The site on the Vibrio chromosome partitioning protein ParA posed a problem of mixed chemistry. Its helices placed acidic and basic side chains among aromatic rings, and an adjoining loop alternated hydrophobic residues with glutamates. A nanobody had to cover the nonpolar surface while finding partners for any polar groups it shielded from water.

Target sequence: MNKSFSVLVGCFLLLGCIPEENENNKIILSEEDRQALESASTTKEQLTYLYQNFEPVLNRDDTLKGVDADENGIRDDIEEFINALMIPENERDFFRQNARYIQTVFDYDYTEGTEIDAEIAYAHAVKYDLVINCLIQLNLDWDDATGSRRMLDALTLNTKLRSQHYASYNKTLDGTAFEILEPTGDDCE

Starting nanobody: QVQLQESGGGLVQPGGSLRLSCAASGFTVGDYSMSWVRQAPGEGREWVSAIRDDGNRKYYADSVKGRFTIARDNVKNTLYLLMDSLKSDDTAVYYCARGRGLIKNLNAIDIWGQGTQVTVSS

The two are predicted to dock like this:
């Protein structure tokens, strides 16, 4: 099919024009799913259920950033998991804030480990204190909230490429002493 | 059962070095902010150092910055404090402590170890 006819024929076959991963990258909860989530006693249990039943939704392309179609700073598949949780909206917004933080680690290449890389990593890493200070403000059960945050981080860092990139970011921070960023009460986004 | 067990304290001369260890059981050190806190004889507790759950955000009191290093081994579930260039003012009982993300706020600590004595004496 040549390019001059591709637009017309491709649009006529709309399912073929729409990326299959976008259609297949949605969590659609059945009534059984909703009942299971509602009966879970912790957010960690809800995430375990969602992963076990919707793990194929996760983007595993050979790209760092995956797909963020609405450009809200959260990878679309991770946002599907966050939105499927049956939790208060302020807790959901915290997970969005953490997801935005993790996603921005992919904006820079730290693998050389230069002094400039370390300066950029430090400036970025200070923002993690805002994420943690926000969590403190919510007064949630710490084990559940921290465990859930780490589970969502693991879903984000779900390929060798992503895991190695995040590891290079962490390695660049080795030996750095951080100044304490005290909570202000305005640490949540 | 959640426990913290410190070891590695002792008597050392000024300028000497020590490594403190804190073995954790009943929880994963990588899930929490972990701290070292010390208490000199007749004094209140003084925060010394902390490491966040990510393992890379490390914090030090001004009195120990550049001399002490906090470290963590997630495989051994153990926290460390490497102390160099020790001074008589460093003489204290050193406690390993588990917190919930607040740094320096001792009231946010929910688990304390038993402590290990460090004595710096000329």
């Amino acid at each position: 099919m040549n390019k001059s006819f591709s637009v017309l024929v491709g649009c006529f076959l709309l399912l073929g024009c729409i990326p299959e991963e976008n259609e297949n990258n949605k969590i659609i909860l059945s009534e059984e799913d909703r009942q299971a989530l509602e009966s879970a006693s912790t957010t960690k249990e809800q995430l375990t259920y969602l992963y076990q039943n919707f793990e194929p939704v996760l983007n595993r392309d050979d790209t760092l950033k995956g797909v963020d179609a609405d450009e809200n700073g959260i990878r679309d598949d991770i946002e599907e998991f966050i939105n499927a949780l049956m939790i208060p909206e302020n807790e959901r917004d915290f997970f969005r804030q953490n997801a935005r933080y993790i996603q921005t680690v992919f904006d820079y290449d730290y693998t050389e480990g230069t002094e400039i890389d370390a300066e950029i990593a430090y400036a970025h890493a200070v923002k993690y204190d805002l994420v943690i200070n926000c969590l403190i403000q919510l007064n949630l059960d710490w084990d559940d909230a921290t465990g859930s945050r780490r589970m969502l981080d693991a879903l984000t860092l779900n390929t060798k490429l992503r895991s190695q990139h995040y590891a290079s970011y962490n390695k660049t921070l080795d030996g750095t002493a951080f100044e304490i960023l005290e909570p202000t009460g305005d640490d949540c986004e | 059962q959640v426990q913290l067990q410190e070891s590695g304290g002792g008597l050392v001369q000024p300028g000497g070095s020590l490594r403190l260890s804190c073995a954790a059981s009943g929880f994963t050190v990588g899930d929490y902010s972990m701290s070292w806190v010390r208490q000199a004889p007749g004094e209140g507790r003084e925060w010394v150092s902390a490491i966040r759950d990510d393992g890379n955000r490390k914090y030090y009191a001004d009195s120990v910055k550049g001399r002490f290093t906090i470290a963590r081994d997630n495989v051994k579930n153990t926290l460390y404090l490497l102390m160099d260039s020790l001074k008589s003012d460093d003489t204290a009982v050193y406690y390993c402590a588990r917190g919930r993300g607040l740094i320096k706020n001792l009231n946010a600590i929910d688990i304390w170890g038993q402590g290990t004595q460090v004595t710096v004496s000329s």

Every interface described here was modelled, and every effect on binding was computed from those models rather than measured. The starting nanobody served as the first template, meaning the best design so far, from which each mutant was made and against which it was compared.

The CDR2 mutant R57L was predicted to bind more weakly. The binder's Arg57 had lain against target Ala125, Tyr128 and Phe178, hydrogen bonding to Tyr101, Tyr169 and the Ala125 backbone. Leucine cannot make those bonds, which may explain the loss, but the mutant could not be placed reliably enough to read its contacts. The template was kept.

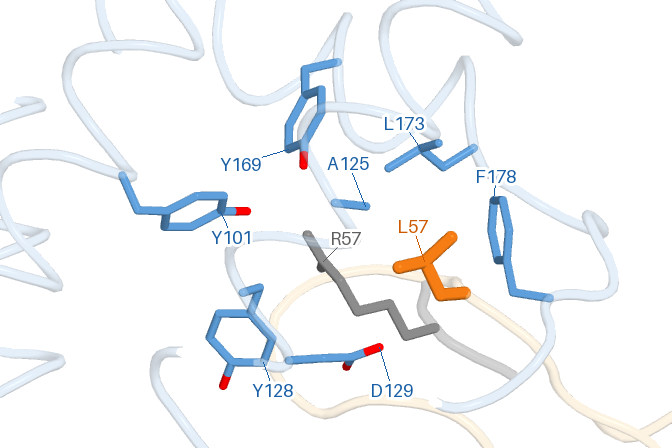
R57L near target Tyr101, Ala125, Tyr169 and Phe178, with the old side chain in gray, the new one in orange and target residues in blue. Dashes in these pictures mark polar contacts in a single prediction; the description keeps to bonds found in a majority of the models.

With D54Q and R57Q together in CDR2, predicted binding became much tighter. The binder's Asp54 had only grazed target Tyr128, whereas Gln54 rested against target Arg150. Binder Gln57 gave up the arginine's bonds to the tyrosines, but stayed against target Ala125 and Phe178 and hydrogen bonded to Asp129. The shorter, neutral amide may have fitted this partly polar spot better, although the gain could not be divided between the two substitutions. This mutant became the template.

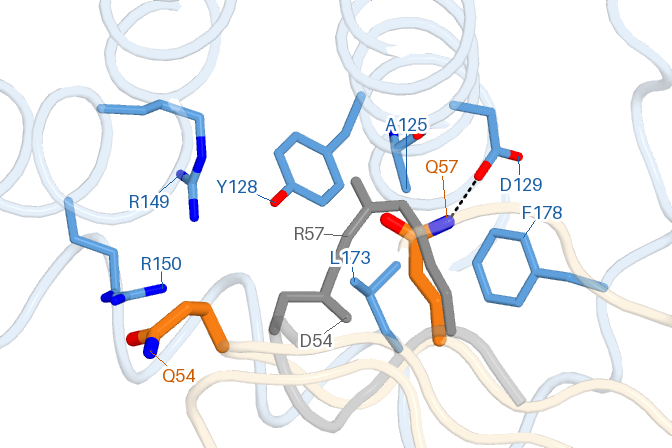
D54Q and R57Q with target Ala125, Tyr128, Asp129, Arg150 and Phe178.

L102F, in CDR3, was predicted to bind more tightly. Leucine had touched target Ile136 and Pro183; the phenylalanine lay along Ile180, Glu182 and Pro183 of the target loop, where a broad ring plausibly covered more surface. Target Asp143 also traded its hydrogen bond with binder Tyr32 for a salt bridge with binder Arg100, and binder Ile103 left target Ile180. The substitution was carried forward.

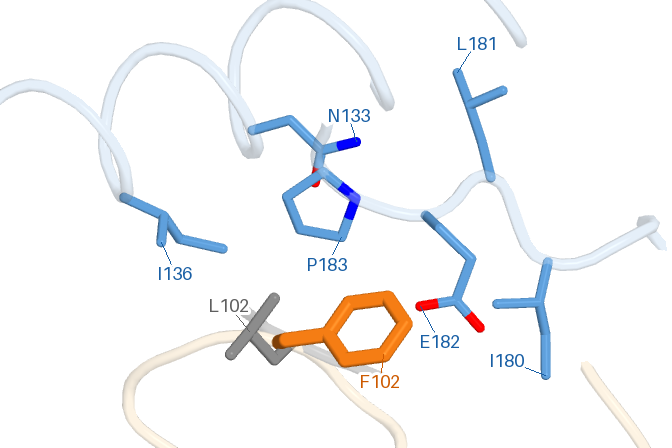
L102F beside target Ile136, Ile180, Glu182 and Pro183.

The CDR2 substitution Y59I greatly weakened predicted binding. Isoleucine still touched target Phe178 and Ile180, but lacked the tyrosine's contact with Glu179 and its hydrogen bond to Asp129. The nanobody also shifted, taking its Trp47 off target Ile180 and its Arg52 off target Tyr128 and Ile132. Tyr59 was retained in the binder, where it appeared to steady the pose by spanning the target's loop and helix.

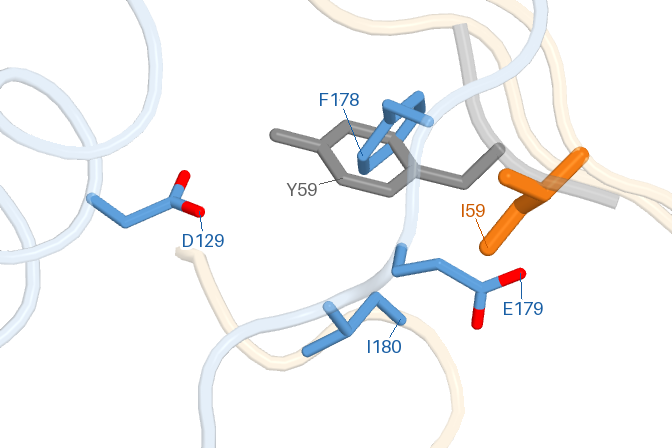
Y59I with target Asp129, Phe178, Glu179 and Ile180.

A mutant combining Y32F in CDR1 with D53N in CDR2 was predicted to bind much more weakly and was set aside. In the template, Tyr32 only brushed target Asp143, while Asp53 hydrogen bonded to target Tyr128 and formed a salt bridge with Arg149. Removing the aspartate's charge seemed the likelier cause, but no dependable pose emerged, and neither substitution was tested alone.

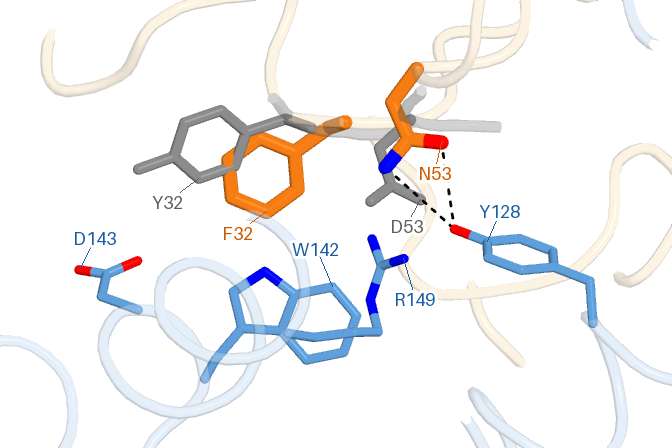
Y32F and D53N near target Tyr128, Trp142, Asp143 and Arg149.

Pairing D53G with the reversion F102L gave much weaker predicted binding. The glycine reached target Tyr128 through a backbone hydrogen bond but had no charge to offer Arg149. The leucine returned to target Ile136 and Pro183, giving up Ile180 and Glu182. Undoing the earlier gain probably accounted for part of the drop, and the missing salt bridge may have added to it. Neither substitution was kept.

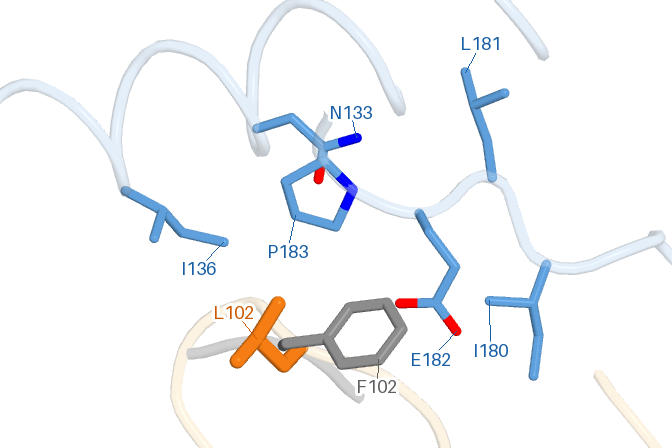
F102L beside target Ile136, Ile180, Glu182 and Pro183.

R52S in CDR2, together with K104N in CDR3, was predicted to bind more weakly. The binder's Arg52 had stretched across target Tyr128 and Ile132 and paired with Asp129, whereas serine made no lasting contact. Binder Asn104 touched target Ile180, as the lysine had. The contacts therefore pointed to the loss of the arginine's reach and charge, without excluding a cost at position 104. The template stood.

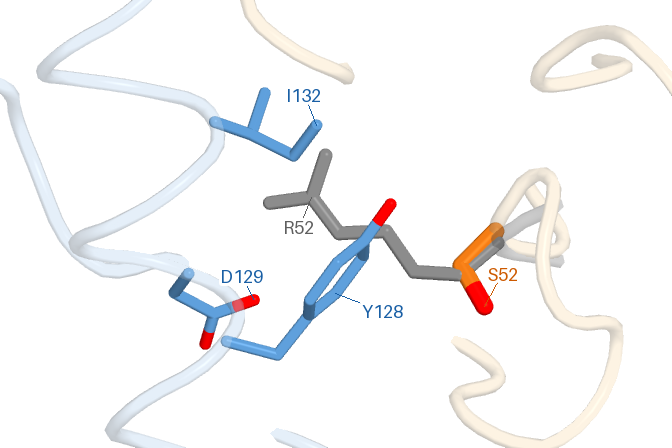
R52S with target Tyr128, Asp129 and Ile132.

The single mutant Q57L was predicted to bind much more weakly. In the template's model, Gln57 hydrogen bonded to both target Asp129 and the backbone of Ala125. Leucine fitted against target Ala125, Tyr128 and Phe178 but made neither bond. It had now fared worse than both arginine and glutamine, suggesting that this position needed a hydrogen bond donor as well as bulk. Glutamine stayed.

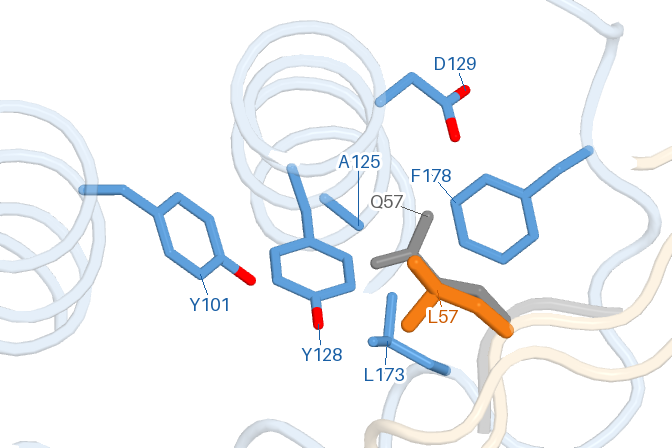
Q57L among target Ala125, Tyr128, Asp129 and Phe178.

When D31F in CDR1 was combined with R100N in CDR3, predicted binding was far weaker. The phenylalanine still lay against target Arg150 and the asparagine against target Trp142, but the salt bridges from binder Asp31 to target Arg150 and from binder Arg100 to target Asp143 were gone. Simple contact apparently could not replace charge pairing, though the share of each bridge was unknown. The mutant was dropped.

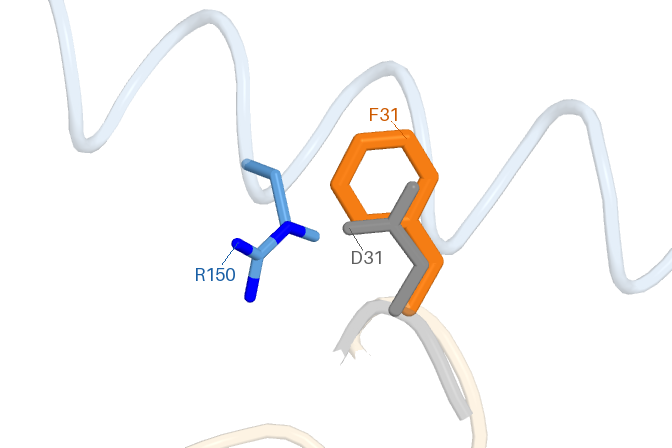
D31F next to target Arg150.

The CDR3 double mutant R100K and N105D was predicted to bind more tightly. Lysine preserved the arginine's contact with target Trp142 and its salt bridge to Asp143, and binder Tyr32 regained its hydrogen bond to that aspartate. Neither asparagine nor aspartate at binder position 105 engaged the target consistently. These small differences did not clearly explain the gain or assign it to either substitution. Both entered the template.

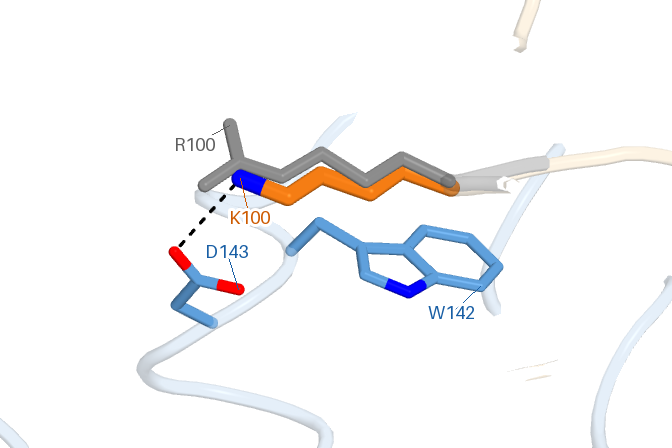
R100K with target Trp142 and Asp143.

N56I, in CDR2, left predicted binding about the same. The asparagine had hydrogen bonded with target Asn170 and touched Leu173 and Asp174; isoleucine instead nestled among target Tyr166, Tyr169, Asn170 and Leu173. Meanwhile, binder Gln57 lost its bond to target Asp129, and binder Lys58 its salt bridge to target Asp174. Added nonpolar contact may have balanced the polar losses. The template kept its asparagine.

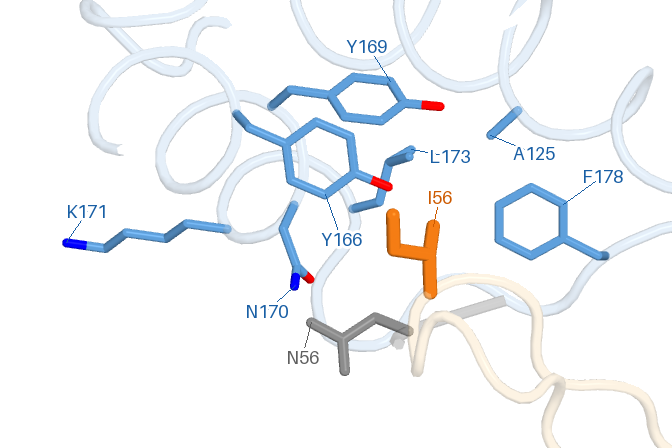
N56I among target Tyr166, Tyr169, Asn170 and Leu173.

The mutant carrying Q57F and K100I was predicted to bind much more weakly and was not taken further. The phenylalanine touched target Ala125, Tyr128, Leu173 and Phe178 but lacked the glutamine's hydrogen bonds. The isoleucine remained on target Trp142 without a salt bridge to Asp143. Either loss could have contributed, and the first echoed the leucine results at binder position 57.

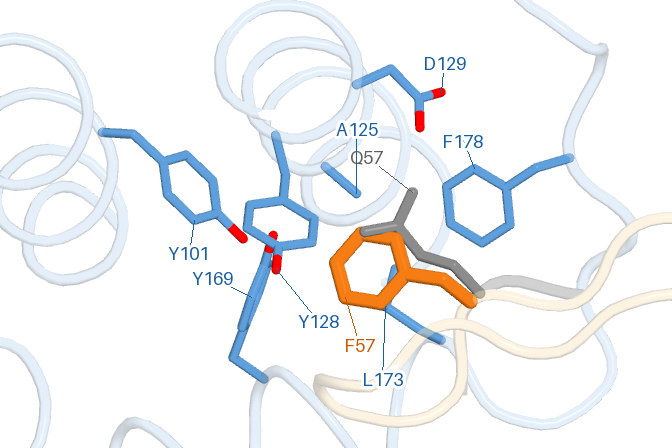
Q57F among target Ala125, Tyr128, Asp129, Leu173 and Phe178.

Y32F together with G55Y in CDR2 made little difference to predicted binding. The phenylalanine lost the hydrogen bond to target Asp143. Where glycine had scarcely reached target Asn170, the new tyrosine met target Tyr101, Tyr128, Tyr166 and Tyr169. Both substitutions may have been neutral, which would implicate D53N in the earlier pairing with Y32F, or their effects may have cancelled. The template was unchanged.

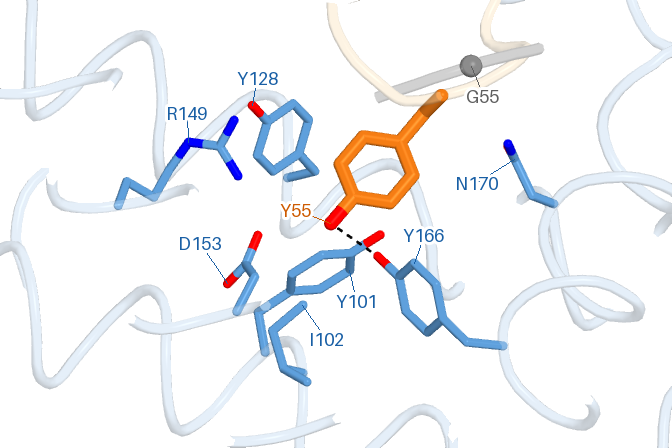
G55Y near target Tyr101, Tyr128, Tyr166 and Asn170.

F102T weakened predicted binding. Of the target residues beneath the phenylalanine ring, threonine reached only Pro183, losing Ile180 and Glu182. As in the comparison with leucine, the smaller side chain seemed to cover too little of the loop, and phenylalanine was retained.

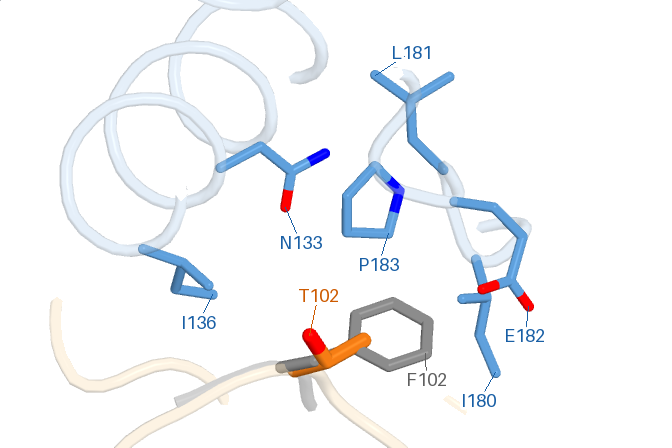
F102T beside target Ile180, Glu182 and Pro183.

With K100F and F102Y, the nanobody was predicted to bind much more weakly. Its Tyr102 preserved the ring's loop contacts and added a hydrogen bond to target Glu182, while its Phe100 touched target Trp142 but could not pair with Asp143. Binder Asn56 also lost contacts with target Asn170, Leu173 and Asp174. The missing positive charge was a plausible cause, although a penalty from the new hydroxyl could not be ruled out. The template was kept.

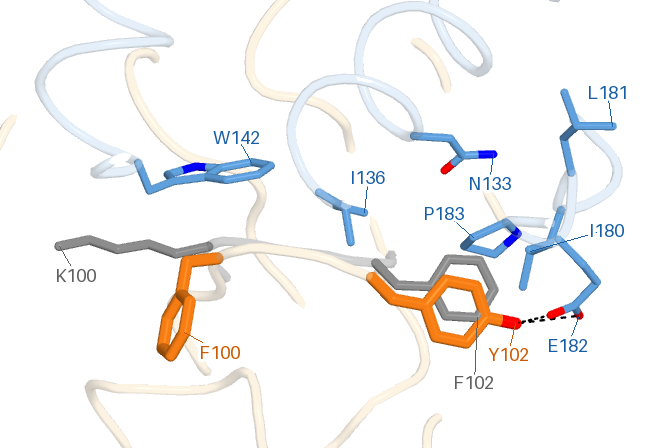
K100F and F102Y with target Trp142, Ile180, Glu182 and Pro183.

The best design of the series carried D54Q, R57Q, R100K, L102F and N105D. Its interface was modelled with confidence, and it was predicted to bind much more tightly than the starting nanobody.

Final sequence: QVQLQESGGGLVQPGGSLRLSCAASGFTVGDYSMSWVRQAPGEGREWVSAIRDQGNQKYYADSVKGRFTIARDNVKNTLYLLMDSLKSDDTAVYYCARGKGFIKDLNAIDIWGQGTQVTVSS

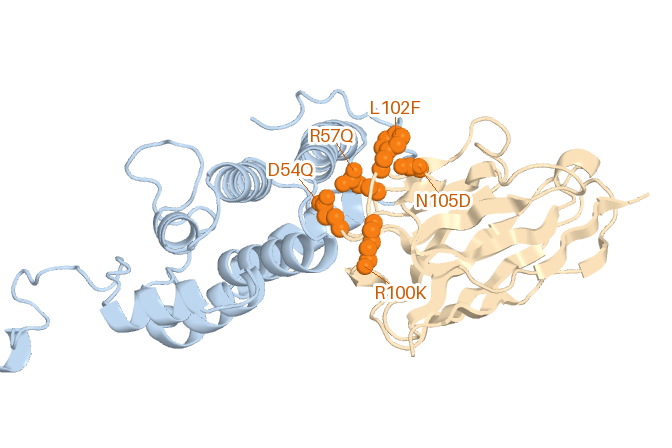
The final complex, with the target in pale blue, the binder in pale orange and the side chains that differ from the start as orange spheres.

Overall, the predictions favored a CDR2 that answered the target's polar groups while covering its rings. Binder Arg52, Gln57 and Tyr59 all converged on target Asp129, and binder Asp53 paired with target Arg149. Binder Gln54, introduced alongside Gln57, hydrogen bonded to target Tyr101 and Tyr166 in the final model. Around this core, the preferred binder had an acid at position 31 for target Arg150, a long basic side chain at 100 for target Trp142 and Asp143, and phenylalanine at 102 for the target loop from Ile180 to Pro183. Single substitutions supported the preferences at binder positions 57, 59 and 102, whereas the case for the charged positions rested on double mutants.

The predictions argued against a purely hydrophobic side chain at binder position 57, against replacing the rings at 59 or 102 with smaller groups, and against giving up the salt bridges at 31, 52, 53 or 100. Extra nonpolar surface at 55 or 56 was accommodated but brought no net predicted gain in the mutants tested.